Client: What is the target, and where does the binder sit?

Consultant: It is a protein adenylyltransferase. The binder, a nanobody, is modelled against a mostly helical surface and the edge of a neighbouring strand. All structures and outcomes here come from computation, not from experiment.

Client: The target sequence is: MKSLEEIKNILNAHKEELRRRYKVKELGIFGSYVRSKQKEGSDIDILAEFENEMELGGFEYIGLMTDLEDYLRETLNIKPHLASKKHAMASDKWELIKNEVVYVFVETKNANKIEI

The starting nanobody is: QVQLVESGGALVQPGGSLRLSCAASGFSVSVARPRWYRQAPGKEREWVAAINGKFGRTTYEDSVKGRFTISRDDARNTVYLQMNSLKPEDTAVYYCAAEIAYFDSSFYFRQTAQHWGQGTQVTVSS

Backbone model:
């Protein structure tokens, strides 16, 4: 059974492929793995956001989610339970997810880019 | 309603070729996980090939790699199985199947249980 930190490390090791091939802008982990309540065989709740997500056609979006789900299952050896950030933000549960989600990718430091 | 209809099964000689078709209705093959399965007499149904997602990634059971090709035509909403270099052990009823992707009310990406076609008989015999 993997910890939250182990999963973050694995996903960061695959960051370039996730971004380039799978068009992933960001991944967040939420649910039982964030709360340290995961059990053996637990699905991992992952919030997914794609580059230019609002410009994607419906079939393209579902295809990317399908490809991402298959990739994450293989990479983590854990069943992913993917949530669409686009759909989650429109739901009445967004405040709950927003407040617990742990985003995965370690940013390259940008000391010259401070945004107010 | 979801429907999968296979066609193209026939009697062929060893070394021959066939192309199976699976016409889908009630959903788009581009948002599904199409599969081919087969069931030989007296055996359990076994997975043969899959094609997934935007990239159309294909996977194959080891005994058919290099001989069979799964493909899809999104415009015709049809999945194909091109079978080359057929052997007597390929004799089986071939089934088209698909899990259909959707988003549930809690915004999770999900798929249905597998939907199945009725099957088409392929017989490889001299």
């Amino acid at each position: 059974m993997k910890s939250l930190e182990e999963i973050k490390n694995i996903l960061n090791a695959h960051k370039e492929e996730l971004r380039r091939r799978y068009k992933v802008k960001e991944l967040g982990i939420f649910g039982s793995y964030v709360r340290s309540k995961q059990k053996e065989g637990s699905d991992i709740d992952i919030l997914a956001e794609f580059e230019n997500e609002m410009e994607l056609g419906g079939f393209e979006y579902i295809g990317l989610m399908t490809d991402l789900e298959d990739y994450l299952r293989e990479t983590l050896n854990i069943k992913p339970h993917l949530a669409s950030k686009k759909h989650a933000m429109a739901s009445d549960k967004w405040e709950l997810i927003k407040n617990e989600v742990v985003y995965v990718f370690v940013e390259t430091k940008n000391a010259n880019k401070i945004e107010i | 309603q979801v429907q999968l209809v296979e066609s193209g099964g026939a009697l062929v000689q060893p070394g021959g070729s066939l192309r199976l078709s699976c016409a889908a209705s009630g959903f788009s093959v581009s948002v599904a996980r199409p599969r081919w399965y087969r069931q030989a007499p007296g055996k359990e149904r076994e997975w043969v090939a899959a094609i997934n997602g935007k990239f159309g990634r294909t996977t194959y059971e080891d005994s058919v790699k290099g001989r069979f090709t799964i493909s899809r035509d999104d415009a015709r909403n049809t999945v194909y199985l091109q079978m080359n270099s057929l052997k007597p052990e390929d004799t089986a009823v071939y089934y088209c199947a698909a899990e259909i992707a959707y988003f549930d009310s809690s915004f999770y990406f999900r798929q249905t249980a597998q939907h199945w076609g009725q099957g088409t008989q392929v017989t490889v015999s001299s």

Numbering is sequential along each chain, with no antibody scheme. Each round is compared with the incumbent, the best design so far. What does F55Y in CDR2 do?

Consultant: It ranks about the same, so F55 stays. Phenylalanine lies against target R21 and D67, with a backbone hydrogen bond to D67. Tyrosine trades these for contact with target L64, apparently an even exchange.

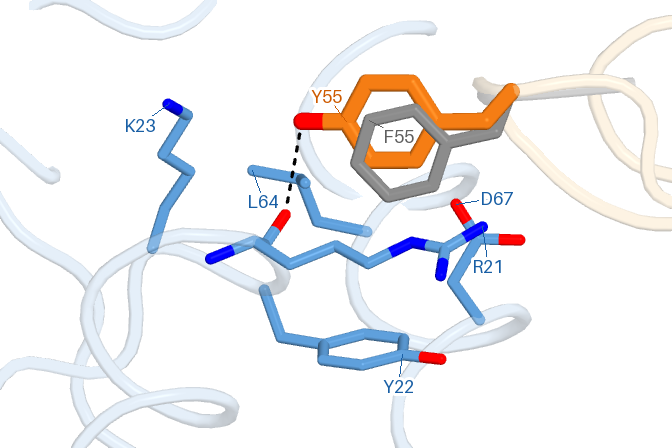
F55Y is shown near target R21, L64 and D67, with the old side chain gray, the new one orange and target residues blue. Only one of the repeated predictions is pictured each time, with dashes for its possible hydrogen bonds; the text counts only contacts that most of the models share.

Client: And N52R, in the same loop?

Consultant: The ranking holds level, and N52 is kept. Asparagine hydrogen-bonds to target D70; arginine makes a salt bridge there and touches target T66. The cost of ordering a long, charged side chain may offset that gain.

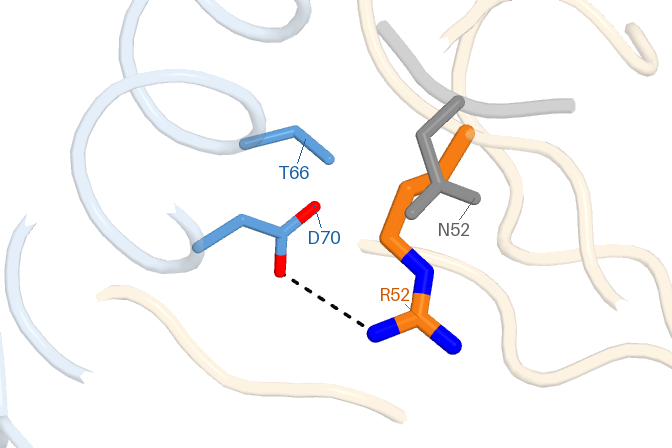
N52R is shown with target T66 and D70.

Client: What about F107I in CDR3?

Consultant: Predicted affinity is essentially unchanged, so the incumbent stands. Phenylalanine touches target A83, H87, A88, S91, K93 and I97. Isoleucine keeps only A83, A88 and the backbone hydrogen bond to target S84, and some packing elsewhere lapses. The ring seems to bring little net benefit.

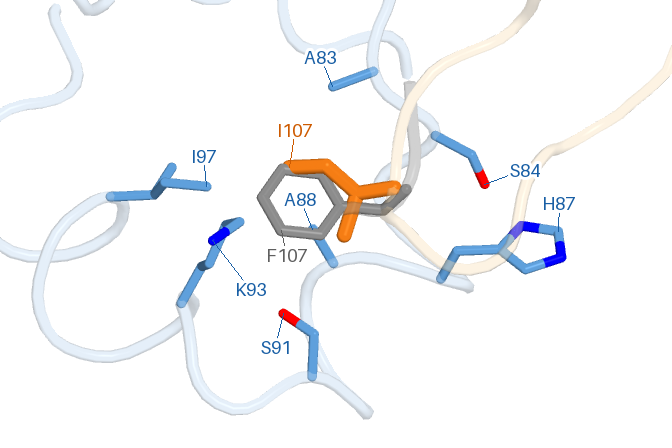
F107I is shown with target A83, S84, H87, A88 and K93.

Client: How does R33H in CDR1 fare?

Consultant: It ranks worse and is dropped. Arginine forms salt bridges with target E69 and D70 and hydrogen-bonds to the backbone of target T66. The variant has no reliable placement, but the shorter, mostly neutral histidine probably suits this acidic patch poorly.

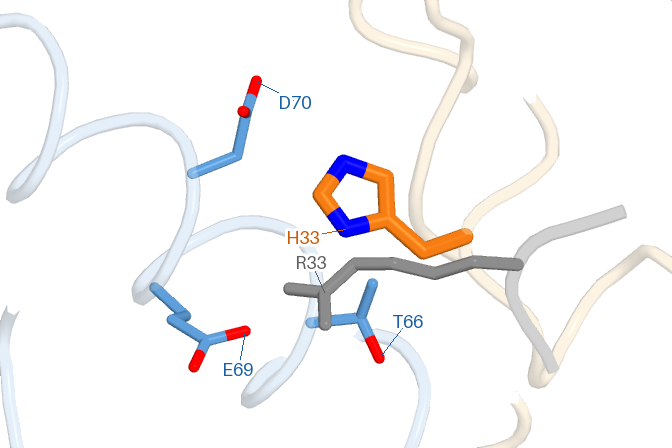
R33H is shown with target T66, E69 and D70.

Client: And V31L, also in CDR1?

Consultant: It makes no real difference, and V31 remains. Both side chains rest on the target's hydrophobic F59 and I62. Leucine finds no new partner, and binder S28 loses touch with F59.

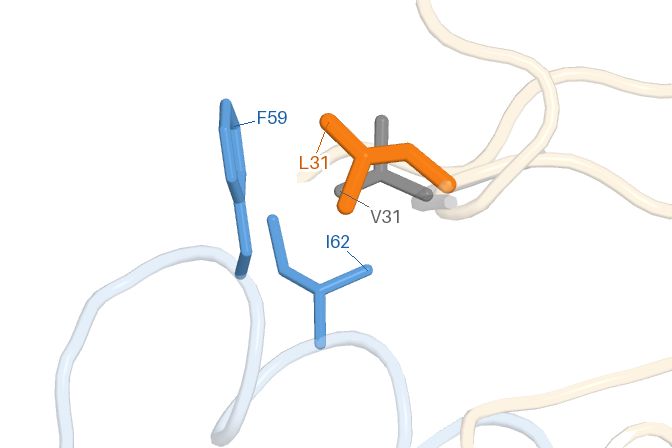
V31L is shown with target F59 and I62.

Client: What happens with F107G?

Consultant: The modelled interface improves greatly, making this the incumbent. All the ring's packing disappears, while the backbone hydrogen bond to target S84 survives. Glycine may let the loop meet the target strand with less crowding or strain, a freedom that branched isoleucine would not offer.

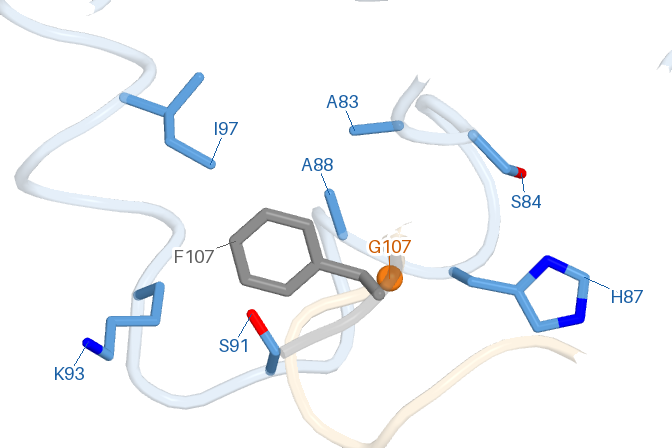
F107G is shown with target A83, S84, H87, A88 and K93.

Client: What does V31W do on that background?

Consultant: It is expected to reduce affinity and is set aside. Tryptophan touches target F59 and I62 as valine does, but binder N52 loses its hydrogen bond to target D70. The bulky ring may nudge the nanobody out of position.

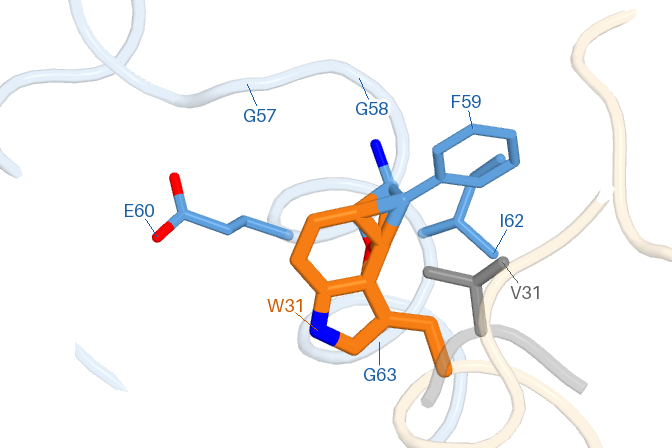
V31W is shown near target F59 and I62, with the old binder laid onto the new pose.

Client: And S106D in CDR3?

Consultant: The two designs rank alike, so S106 stays. Serine already touches target K93, and aspartate adds a salt bridge to it. Such pairs compete with water, which may explain the lack of gain.

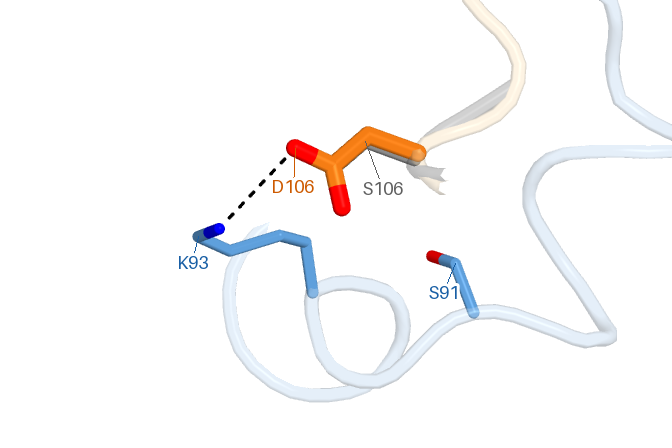
S106D is shown with target S91 and K93.

Client: What about F103Q, in that loop too?

Consultant: The modelled interface deteriorates sharply, and F103 is retained. Its ring nestles among target Y61, I62, M65, S84 and H87. With glutamine there is no dependable pose, suggesting that a polar amide cannot replace the ring on this largely hydrophobic patch.

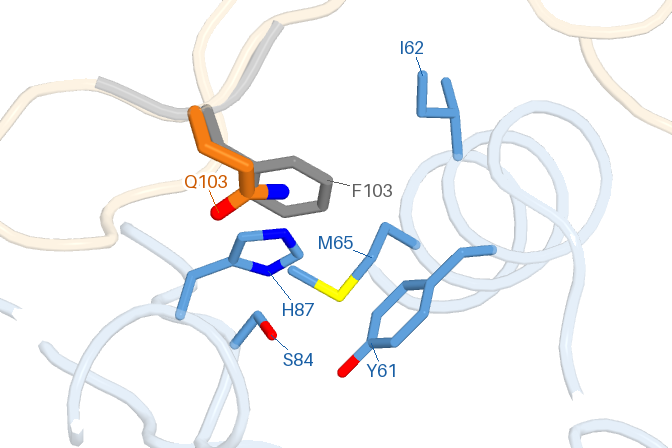
F103Q is shown with target Y61, I62, M65, S84 and H87.

Client: How do R33N, F103K, G107N and Y108T fare together?

Consultant: They rank far worse, and none is kept. In the incumbent, Y108 of CDR3 lies against target F30, H81 and A83 and hydrogen-bonds to target D45. This round removes that ring, the F103 ring, the R33 charge and the flexible glycine. The variant cannot be placed with confidence, and no single substitution can be blamed.

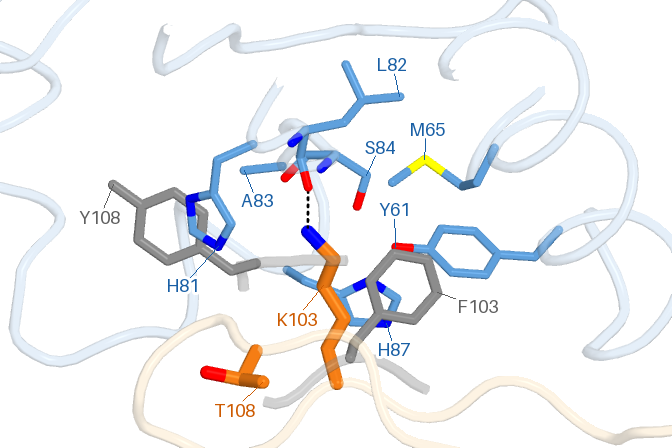
F103K and Y108T are shown with target Y61, M65, H81, A83 and H87.

Client: And G53E, A101G, F103P and S106T?

Consultant: A large drop in affinity is predicted, so the incumbent stands. Binder G53 in CDR2 only grazes target G63, T66 and D67, binder A101 in CDR3 brushes target I62, and binder S106 meets target K93. The new contacts are too uncertain to describe. Losing the F103 ring is a plausible cause, given F103Q, but this round does not isolate it.

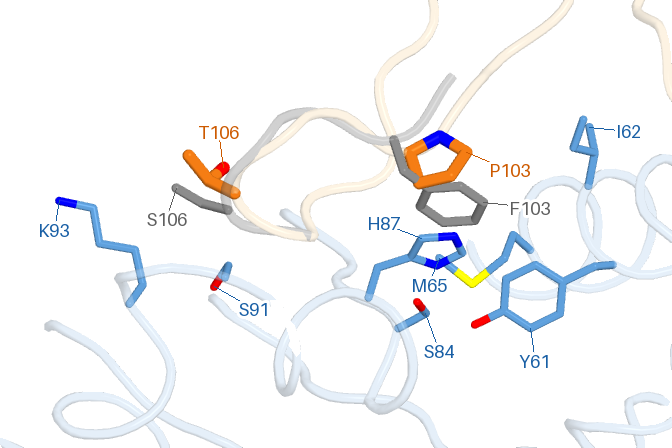
F103P and S106T are shown with target Y61, I62, M65, H87 and K93.

Client: What does F109L in CDR3 do?

Consultant: It ranks worse, leaving F109 in place. Phenylalanine spans target I62, M65, T66, E69 and L82. Leucine keeps the backbone hydrogen bond to L82 but packs against only M65 and E69, so it probably fills the space between helix and strand less well.

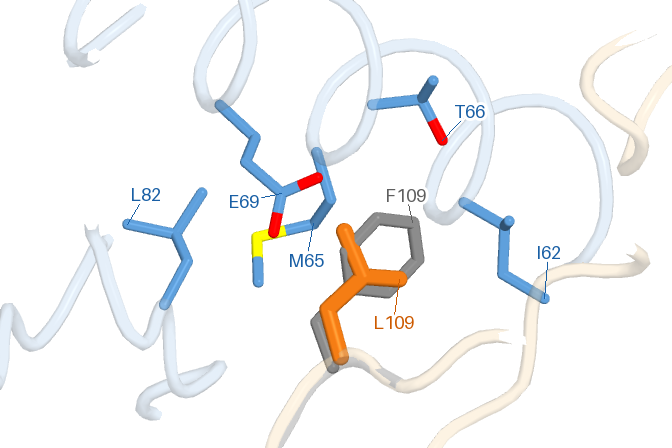
F109L is shown with target I62, M65, T66, E69 and L82.

Client: And V31A?

Consultant: This substitution is expected to enhance affinity and is carried forward. Alanine still reaches target F59 and I62, so the contacts alone do not explain it. With leucine neutral and tryptophan worse, a small side chain may let CDR1 settle more easily against the helix.

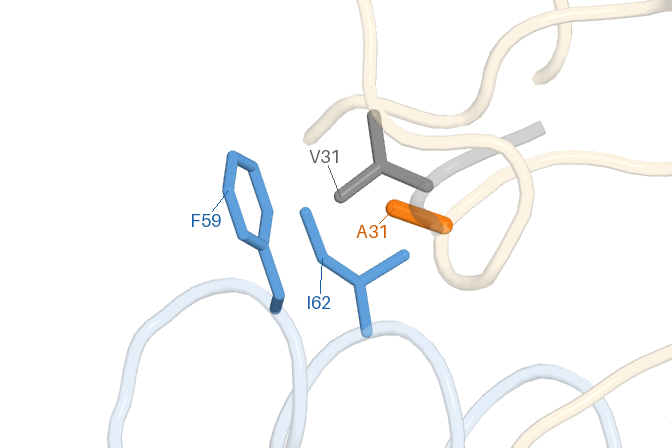
V31A is shown with target F59 and I62.

Client: How about F55V?

Consultant: The modelled interface deteriorates, so F55 stays. Valine preserves the contact and backbone hydrogen bond with target D67 but loses target R21 and Y22, which the ring reaches in this incumbent. Since tyrosine is tolerated with different contacts, a broad aromatic surface may matter more than any particular partner.

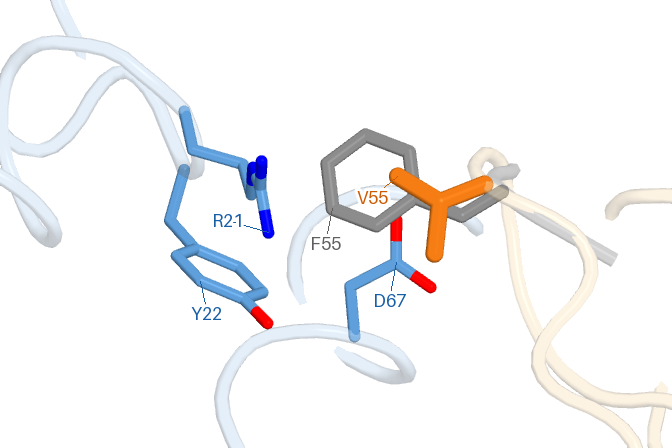
F55V is shown with target R21, Y22 and D67.

Client: What comes of N52Q?

Consultant: It ranks better and becomes the incumbent. Glutamine, one methylene longer, keeps the hydrogen bond to target D70 and adds contact with target T66. Arginine reaches both without benefit, so a neutral amide of moderate length may be the easier fit.

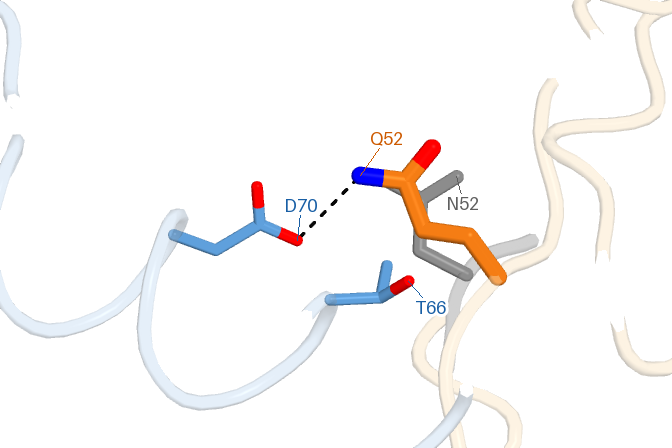
N52Q is shown with target T66 and D70.

Client: And R33Y, Q52S, Y108W and R110N together?

Consultant: That combination ranks far worse and is discarded. Y33 hydrogen-bonds to target T66 but gives up the salt bridges to E69 and D70, and S52 loses the bond to D70. W108 packs more widely, yet lacks tyrosine's hydrogen bond to target D45. N110 in CDR3 loses only a faint contact with target H81. The lost polar pairings probably matter, though their shares cannot be separated.

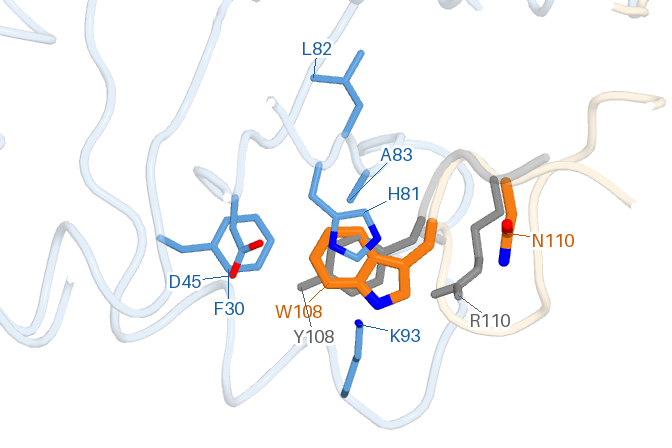
Y108W and R110N are shown with target F30, D45, H81, L82 and A83.

Client: What about S30I, P34M, S106D and F109L?

Consultant: The modelled interface improves, and all four are kept. In CDR1, I30 only skims the target near F59 and G63, much like serine, and position 34 has no stable contact before or after. D106 gains the salt bridge to target K93, while L109 again covers less than phenylalanine. Elsewhere, binder F55 gains target L64, but Q52 loses its hydrogen bond to target D70 and binder K54 its salt bridge to target E60. On an earlier incumbent, S106D alone is neutral and F109L alone is worse, so the contacts do not explain the gain, and no one substitution earns the credit.

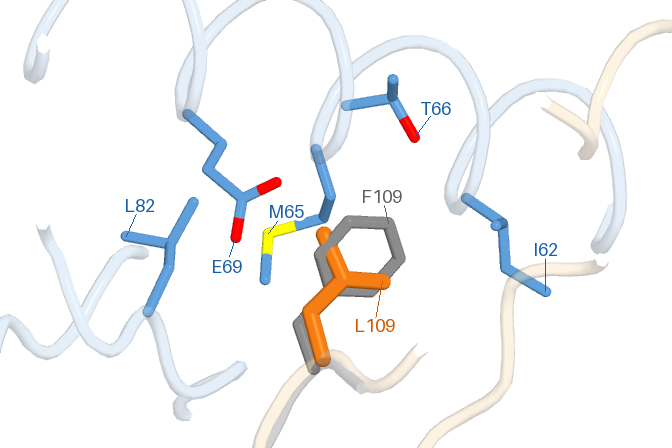
F109L is shown with target I62, M65, T66, E69 and L82.

Client: Which design is best overall?

Consultant: That last one, which ranks far better than the start and has a confidently predicted interface. It carries S30I, V31A, P34M, N52Q, S106D, F107G and F109L.

Its sequence is: QVQLVESGGALVQPGGSLRLSCAASGFSVIAARMRWYRQAPGKEREWVAAIQGKFGRTTYEDSVKGRFTISRDDARNTVYLQMNSLKPEDTAVYYCAAEIAYFDSDGYLRQTAQHWGQGTQVTVSS

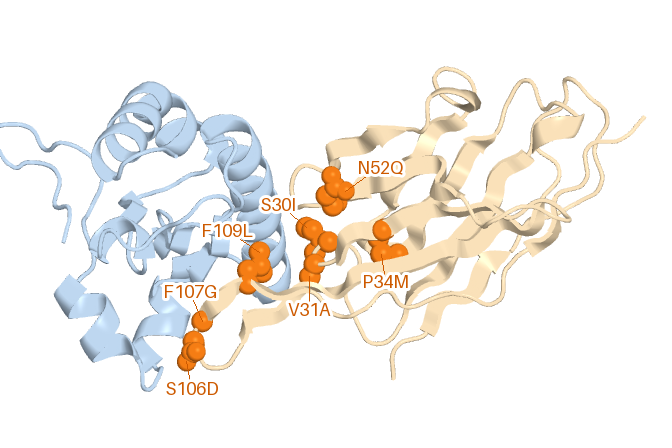
The final complex is shown with the target pale blue, the binder pale orange and side chains that differ from the start as orange spheres.

Client: So what does this target want from a binder?

Consultant: The predictions favor a CDR3 that pairs its backbone with target L82 and S84 through positions 109 and 107, with glycine at 107, and sets F103 on the hydrophobic patch around target Y61, I62 and M65. Y108 offers a ring and a hydrogen bond to target D45, though it is never varied alone. At 109, phenylalanine beats leucine in isolation, but leucine is tolerated in the final combination.

In the other loops, they favor a positive R33 facing target E69 and D70, a small residue at 31, glutamine at 52 and an aromatic ring at 55. They argue against a polar residue at 103, losing the charge at 33, tryptophan at 31 and valine at 55. Extra salt bridges from 52 or 106 bring no predicted gain by themselves, and position 107 shows that more contacts need not mean a better fit.